The starting design is an antibody Fv set against a mostly helical patch of an M48 family metallopeptidase from Bacteroidota. Every structure and binding outcome here is a prediction, with no laboratory measurement behind it.

Target: WYIARATILFNKLFEEQFYLFKRFTLEKPILQIKKMEKRWGSCTPQQKIILNPELIKAPVVCINYVILHELCHLVHHNHSKSFYRLLENFMPDWQKYKQLLETKMA

Starting design: VH: EVQLVESGGGLVQPGGSLRLSCAASGYTFSKKPLHWVRQAPGKGLEWVGMIFPLIDFTRFNPNFKDRFTISADTSKNTAYLQMNSLRAEDTAVYYCATIRLITDTFAYWGQGTLVTVSS VL: DIQMTQSPSSLSASVGDRVTITCKSSQSLLLSAGNKNPLAWYQQKPGKAPKLLIYWASSLQSGVPSRFSGSGSGTDFTLTISSLQPEDFATYYCQQNYESLDTFGQGTKVEIK

The predicted pose of the binder on its target:
């Protein structure tokens, strides 16, 4: 049930965020919604972005942070300085939303 | 204010090579993609390619068959278009342009530099 | 790739006239979110670089006179100049930035008289 609602919202937000990244990938990543035990999002080597449906409970800004975080993995596989420079370029306040997500969803 | 200044255009023979420069100022050079767009005499605009210096990422219009490469020197706030195996149809004014990130539109353009490929 | 076709190729008009230029894309430019069309309009005067007029099909770029407007969605787009001024004598281009490969219309030359 809430997976259906998450599917609608997450696809909408994913499309909006991917538009900013369309030039940095050869192909558009596949969005998958799948419950995960210890993660809000994941990016596979096959360019699949997986979002935890439990994110539907979070504010939209936090969902956008998770999506953007996973989109940055299309360019930088690990959490290097280059990864965070890219993330900060698109979302300067990302740490605020990461903390909000951790606090509200703990 | 954002300013882009192209240089390096000129006359070159078919099969030759030429490197264009785009000097950028008025913004953080590494944080925005820089694009090359060309216009043949009396013709429309054609996107050539781009570099995003922050991540050293390039993308090209497939019509250029790997004859062109784009690079940047962030210490000089300068992007380069290396053109090899030039043909008569490459005769054009070459512009560099940068975008607004949110809209991905060419809001800032240089004055252009003319490349003439003729025997 | 997405082809952009402008109509007409050229037109002649008098100062004060309402001018309409159309742009057609070979596929829909409407983002799946349903509220944006990545289409831009540019003005280019002889010997000058293009100047951005309109983004997202209908949003006016800062510093562009309000007599310029854009409309349309999907595949059909229009640039309108409500009252042509002498400085509007130029060539106009539409451009899609829906995908990573940018393409431009062939241009519409607006001539006065």
């Amino acid at each position: 049930w809430y997976i259906a609602r998450a599917t609608i919202l997450f696809n909408k937000l994913f499309e909006e965020q991917f538009y900013l990244f369309k030039r940095f990938t050869l192909e558009k990543p596949i969005l998958q919604i799948k419950k995960m035990e210890k993660r809000w999002g994941s990016c596979t080597p096959q360019q699949k972005i997986i979002l935890n449906p439990e994110l539907i409970k979070a504010p939209v800004v936090c969902i956008n942070y998770v999506i953007l975080h996973e989109l940055c993995h299309l360019v930088h596989h690990n959490h290097s300085k280059s990864f965070y420079r890219l993330l900060e370029n698109f979302m300067p306040d990302w740490q605020k939303y990461k903390q909000l997500l951790e606090t509200k969803m703990a | 204010e954002v300013q882009l200044v192209e240089s390096g255009g000129g006359l070159v023979q078919p099969g030759g090579s030429l490197r264009l420069s785009c000097a950028a100022s008025g913004y953080t050079f590494s944080k925005k993609p820089l694009h090359w767009v060309r216009q043949a005499p009396g013709k429309g605009l054609e996107w050539v390619g781009m570099i995003f210096p922050l991540i050293d990422f390039t993308r090209f219009n497939p019509n250029f068959k790997d004859r062109f490469t784009i690079s940047a020197d962030t210490s000089k706030n300068t992007a380069y278009l290396q053109m090899n195996s030039l043909r008569a149809e490459d005769t054009a004014v070459y512009y560099c342009a940068t975008i607004r990130l949110i809209t991905d539109t060419f809001a800032y353009w240089g004055q252009g530099t003319l490349v003439t490929v003729s025997s | 790739d997405i082809q952009m076709t402008q109509s007409p190729s050229s037109l002649s008009a008098s100062v004060g006239d309402r001018v309409t230029i159309t742009c057609k894309s070979s596929q829909s430019l409407l983002l799946s979110a349903g509220n944006k069309n990545p289409l831009a309009w540019y003005q280019q005067k002889p010997g000058k670089a293009p100047k951005l007029l309109i983004y997202w099909a209908s949003s006016l770029q800062s510093g562009v006179p309000s007599r310029f407007s854009g409309s349309g969605s999907g595949t059909d787009f229009t640039l309108t100049i409500s009252s042509l001024q002498p400085e509007d004598f130029a060539t106009y281009y539409c451009q899609q930035n829906y995908e990573s490969l940018d393409t431009f219309g062939q241009g519409t030359k607006v001539e006065i008289k």

Numbering runs sequentially along each chain, and antibody residues are marked heavy or light. Heavy CDR-H2 covers the target's Phe24 and Leu86 with hydrophobic side chains. CDR-H3 and CDR-L3 meet around the target's Tyr19, Lys22 and Arg23, while CDR-L1 reaches toward its Lys12 and Glu15.

## Heavy 59 and 103

What does heavy R59W + T103L do?

Prediction: The variant binds far worse. Heavy Arg59 starts out hydrogen-bonded to the target backbone at Arg23 and Thr25, and the heavy Thr103 backbone bonds to target Tyr19. Tryptophan may be too rigid to mimic arginine's reach, but no reliable pose emerges to confirm that.

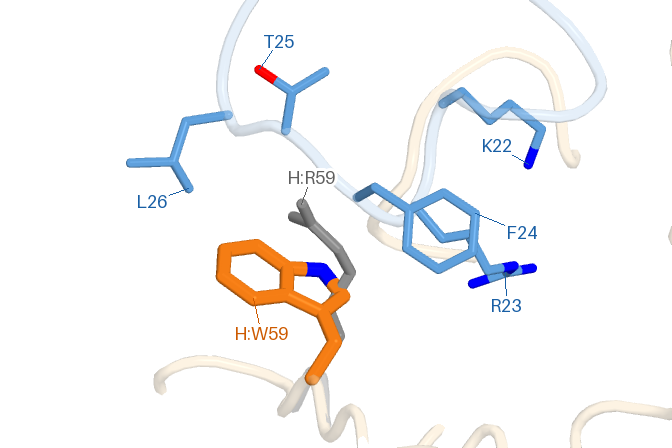
Heavy R59W by target Arg23 and Thr25, with the old side chain gray, the new one orange and target residues blue. In every panel, a dashed line is a polar contact in that particular model; a bond that most other predictions lack is treated as absent in the text.

## Heavy 103, light 100

How does heavy T103D + light S100R fare?

Prediction: It is tolerated, with essentially no change. Heavy Asp103 only grazes target Tyr19, losing the backbone hydrogen bond. Light Arg100 trades serine's contacts with target Arg23 for packing and a hydrogen bond at Leu26. Gains and losses may cancel.

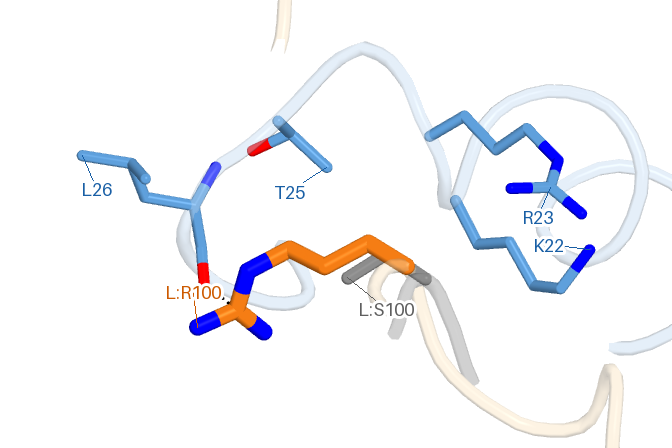
Light S100R near target Arg23 and Leu26.

## Across the heavy loops

What about heavy K31V + F52L + F57L + D104S?

Prediction: Binding stays about the same. Heavy Val31 adds contact with target Arg85 and Leu86 as heavy Leu54 lets go of them. Both new leucines still touch target Phe24, suggesting that aromatic rings are optional there. Heavy Ser104 swaps aspartate's salt bridges to target Lys22 and Arg23 for a hydrogen bond to Arg23.

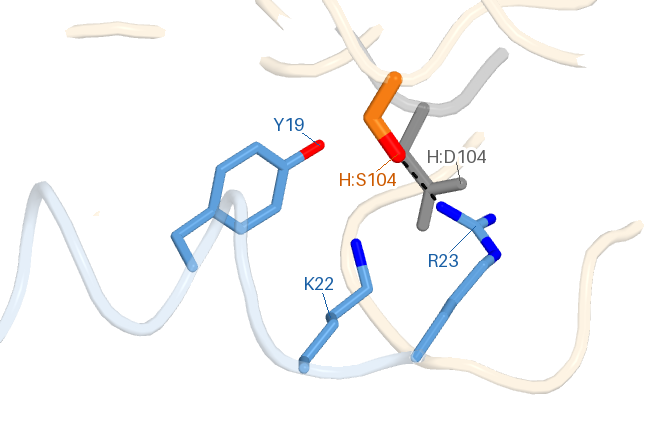
Heavy D104S beside target Tyr19, Lys22 and Arg23.

## Heavy 55, light 100

What follows from heavy I55P + light S100D?

Prediction: The pair is severely damaging, and the complex cannot be modelled with confidence. Heavy Ile55 had nestled among target Phe24, Val75, His76 and Leu86, while light Ser100 met Arg23. Proline could distort the loop, though the aspartate may share the blame.

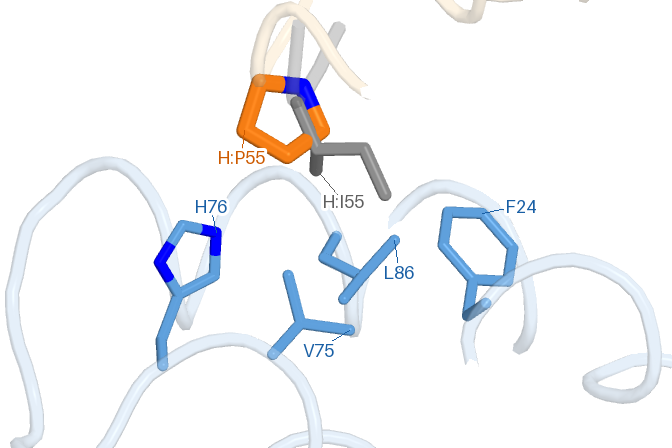
Heavy I55P among target Phe24, Val75, His76 and Leu86.

## Heavy 59, light 102

Can tyrosines serve in heavy R59Y + light D102Y?

Prediction: This variant binds far more weakly, with no dependable pose. Tyrosine cannot reproduce the salt bridge from light Asp102 to target Arg23, and heavy Arg59's bonds to the target backbone are also at stake. Either loss could matter.

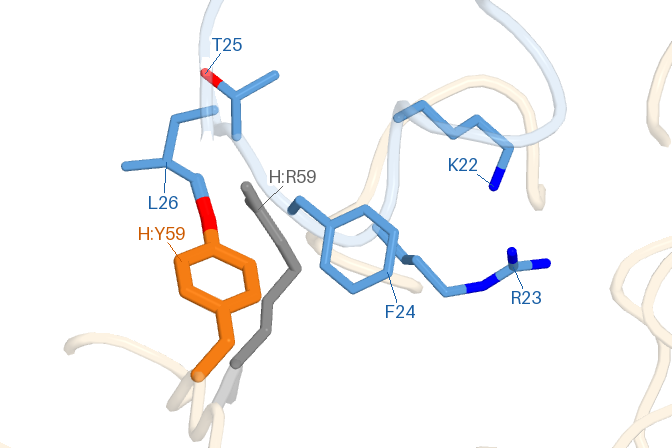
Heavy R59Y near target Arg23 and Thr25.

## Heavy 33 and 104

What happens with heavy P33F + D104H?

Prediction: The variant binds better and becomes the best design so far. Heavy Phe33 touches target Arg23 as well as Phe24, which proline already reached. Heavy His104 gives up aspartate's salt bridges but lies against target Tyr19, Lys22 and Arg23, hydrogen-bonding to the Tyr19 backbone and to Arg23. Close packing with polar bonds may outweigh charge pairing here.

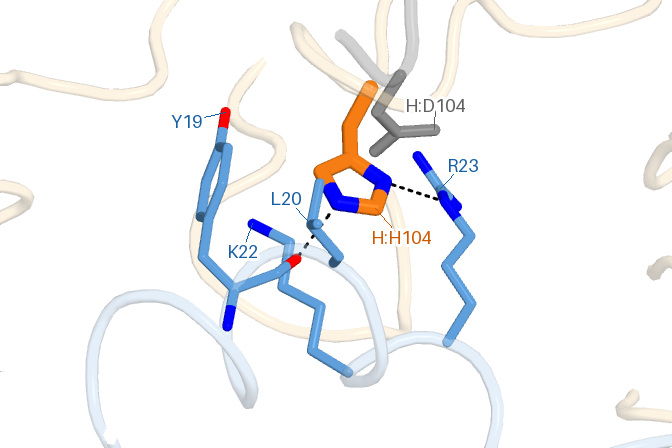
Heavy D104H with target Tyr19, Lys22 and Arg23.

## Rings at heavy 33 and 104

How does heavy F33Y + H104F compare?

Prediction: Binding is far worse, and the pose becomes uncertain. Phenylalanine lacks the ring nitrogens that let heavy His104 form hydrogen bonds. Tyrosine adds a hydroxyl where heavy Phe33 meets target Arg23 and Phe24, possibly crowding that spot.

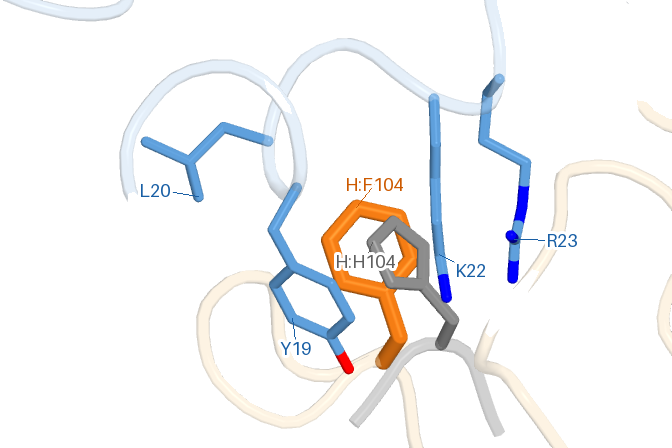
Heavy H104F facing target Tyr19, Lys22 and Arg23.

## CDR-H2, CDR-H3 and CDR-L3

What comes of heavy I55T + F57Y + I102V + light N97V?

Prediction: Together they are very damaging, leaving no trustworthy structure. Heavy Ile55 and Phe57 had covered target Phe24, Val75 and Leu86, a greasy surface that may disfavor hydroxyls. Heavy Ile102 only brushed the target, and light Asn97 bonded to its Lys22 through backbone. The cause cannot be singled out.

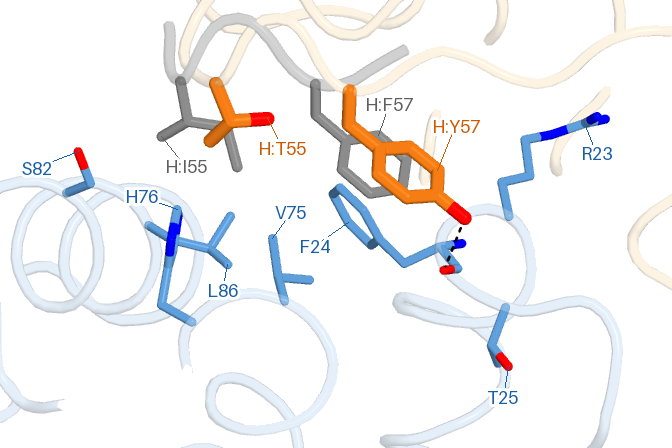
Heavy I55T + F57Y near target Phe24, Val75 and Leu86.

## Heavy 55 and 59

And heavy I55N + R59L?

Prediction: The design binds more weakly. Heavy Asn55 makes only glancing contact where isoleucine pressed against target Phe24 and Leu86. Heavy Leu59 keeps arginine's contact with target Leu26 and adds Thr25, so the polar side chain at heavy 55 seems the likelier problem.

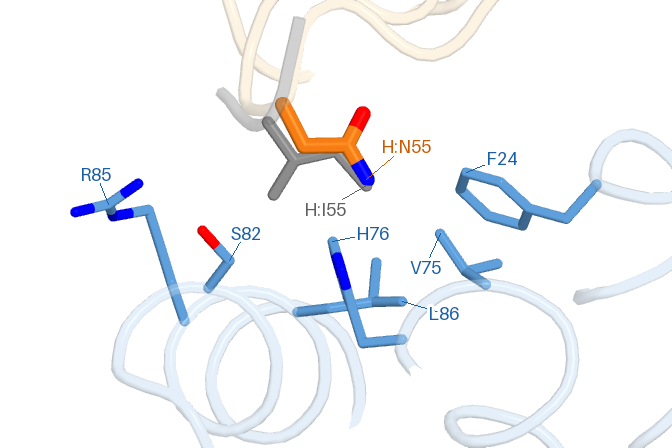
Heavy I55N beside target Phe24 and Leu86.

## CDR-H2, CDR-L1 and CDR-L3

What is the effect of heavy M50L + F52P + light P38L + L101F?

Prediction: Binding suffers greatly, and no convincing pose is found. Heavy Met50 had touched target Arg23, heavy Phe52 its Phe24 and Asn89, and light Pro38 its Tyr19. Light Leu101 had no stable contact. Moving prolines in and out may reshape both affected loops.

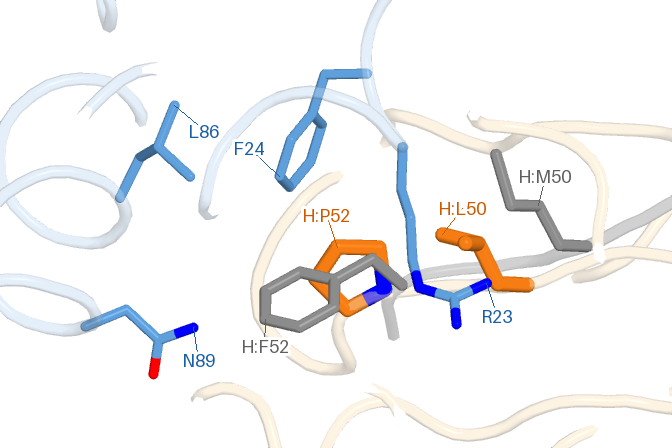
Heavy F52P + M50L near target Arg23, Phe24 and Asn89.

## Heavy 57 and 59

Where does heavy F57E + R59P lead?

Prediction: It binds far worse. Heavy Glu57 still reaches target Val75 but loses Phe24, putting a charge beside hydrophobic surface. Heavy Pro59 retains contact with target Leu26, though it may strain the backbone.

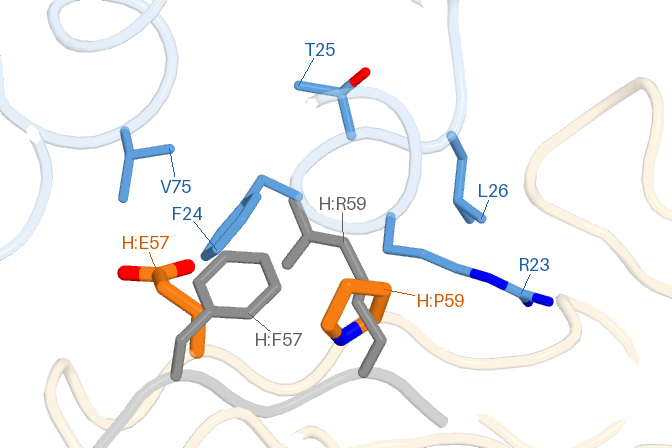
Heavy R59P + F57E by target Phe24, Leu26 and Val75.

## Heavy 104, light 31

How does heavy H104Y + light L31E perform?

Prediction: The variant binds worse. Heavy Tyr104 keeps histidine's packing and bonds to the target backbone at Tyr19 and Leu20, but loses the hydrogen bonds to Arg23. Light Glu31 stays against target Tyr19 and gains a salt bridge to Lys22, which apparently does not rescue the pair.

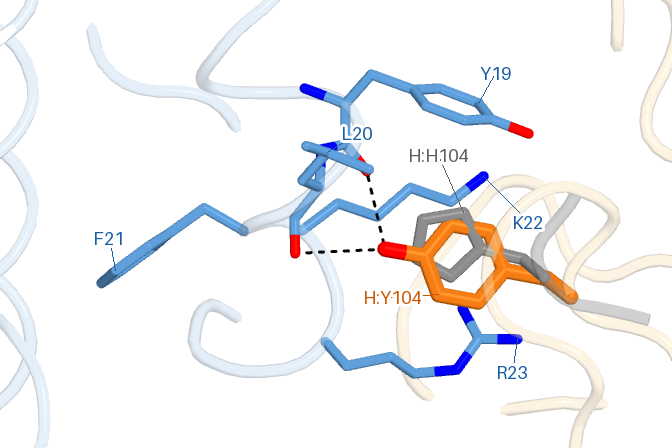
Heavy H104Y against target Tyr19, Leu20, Lys22 and Arg23.

## Heavy 103, light 32

What changes with heavy T103I + light S32E?

Prediction: Binding weakens. Heavy Ile103 preserves the backbone bond to target Tyr19, while light Glu32 loses serine's faint contact with target Glu15. The two glutamates may repel, but the contacts explain little.

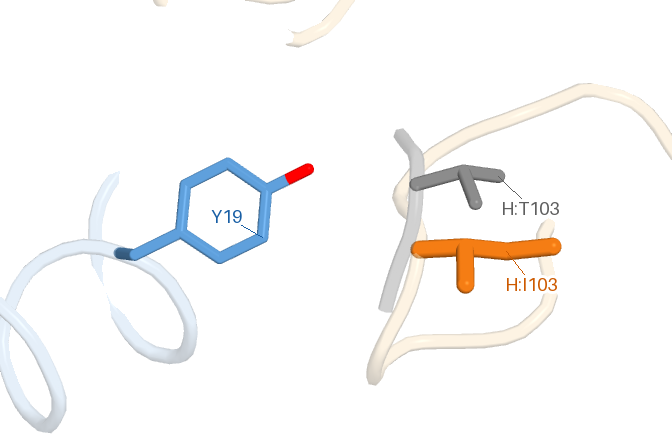
Heavy T103I next to target Tyr19.

## Light 31 and 33

What do the rings of light L31F + A33Y bring?

Prediction: The variant binds more tightly and is now the best design so far. Light Phe31 extends leucine's contact with target Tyr19 to Phe18. Light Tyr33 spans target Glu15 and Glu16, where alanine reached only Glu15. Broader coverage of this helix plausibly accounts for the gain.

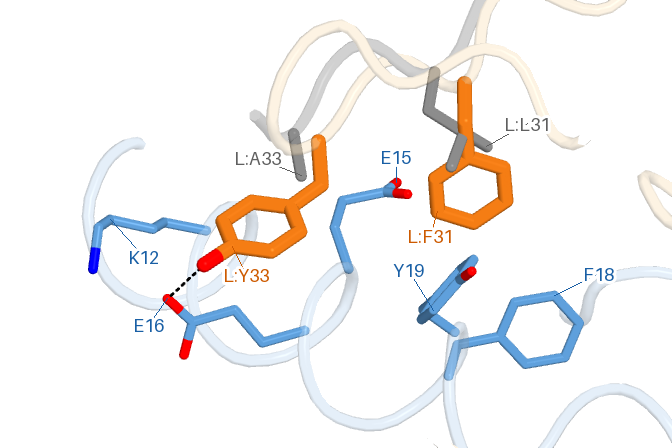
Light A33Y + L31F along target Glu15, Glu16, Phe18 and Tyr19.

## Revisiting heavy 33 and 104

What if heavy F33P + H104D restores the original residues?

Prediction: The reversal is damaging. Heavy Asp104 regains its salt bridges to target Lys22 and Arg23 but loses histidine's snug fit, and heavy Pro33 makes no lasting contact with Arg23 or Phe24. This supports phenylalanine and histidine as a pair, without separating their contributions.

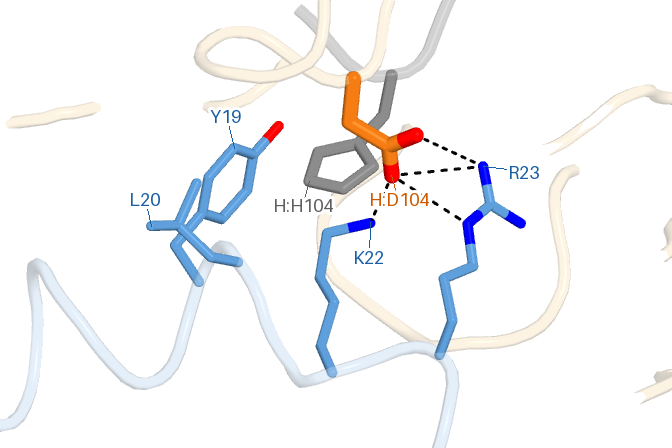
Heavy H104D near target Tyr19, Lys22 and Arg23.

## CDR-L1 and CDR-L3

How does light G34L + P38A + Y98L + E99Y turn out?

Prediction: The set is advantageous and is kept. Unlike glycine, light Leu34 engages target Glu15, Glu16 and Tyr19, with a backbone bond to Glu15. Light Tyr99 covers target Phe18, Leu26, Glu27 and Lys28, whereas glutamate merely skimmed Lys22. Light Leu98 keeps the backbone bond to target Lys22, and light Ala38 scarcely reaches that residue. The added coverage probably helps, though no replacement is tested alone.

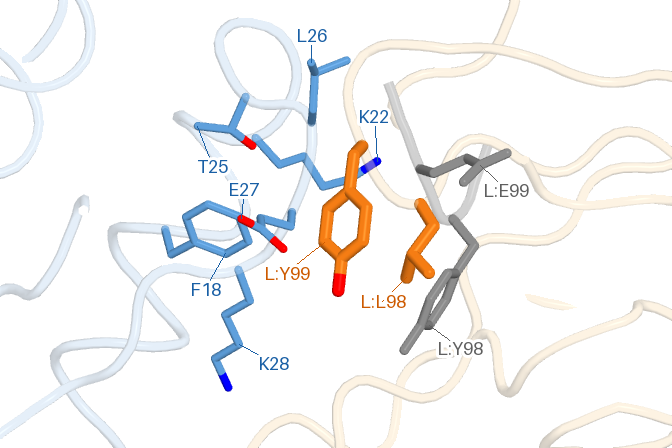
Light E99Y + Y98L near target Phe18, Lys22, Leu26, Glu27 and Lys28.

## What the predictions favor

The best design overall carries heavy P33F + D104H and light L31F + A33Y + G34L + P38A + Y98L + E99Y. It has a confidently modelled interface and is predicted to bind far better than the start.

Final design: VH: EVQLVESGGGLVQPGGSLRLSCAASGYTFSKKFLHWVRQAPGKGLEWVGMIFPLIDFTRFNPNFKDRFTISADTSKNTAYLQMNSLRAEDTAVYYCATIRLITHTFAYWGQGTLVTVSS VL: DIQMTQSPSSLSASVGDRVTITCKSSQSLLFSYLNKNALAWYQQKPGKAPKLLIYWASSLQSGVPSRFSGSGSGTDFTLTISSLQPEDFATYYCQQNLYSLDTFGQGTKVEIK

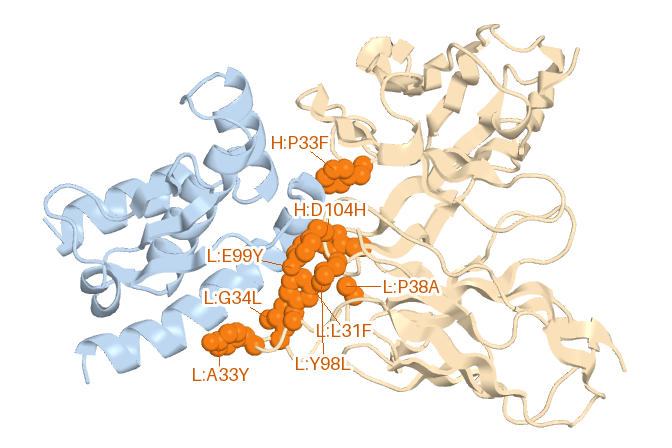
The final complex, with the target pale blue, the binder pale orange and changed side chains as orange spheres.

At the center, the predictions favor surrounding target Tyr19, Lys22 and Arg23 with both packing and polar partners: histidine at heavy 104, phenylalanine at heavy 33 and the retained aspartate at light 102. Around target Phe24, Val75 and Leu86, they favor hydrophobic side chains at heavy 52, 55 and 57. Large aromatic or aliphatic residues at light 31, 33, 34 and 99 appear to suit the target's Glu15 to Tyr19 helix face and its Leu26 to Lys28 loop.

Since replacements always come in groups, the warnings are inferences. The predictions disfavor new prolines in CDR-H2, polar residues at heavy 55 and 57, replacing heavy Arg59, and trading heavy His104 for a larger ring or for salt bridges.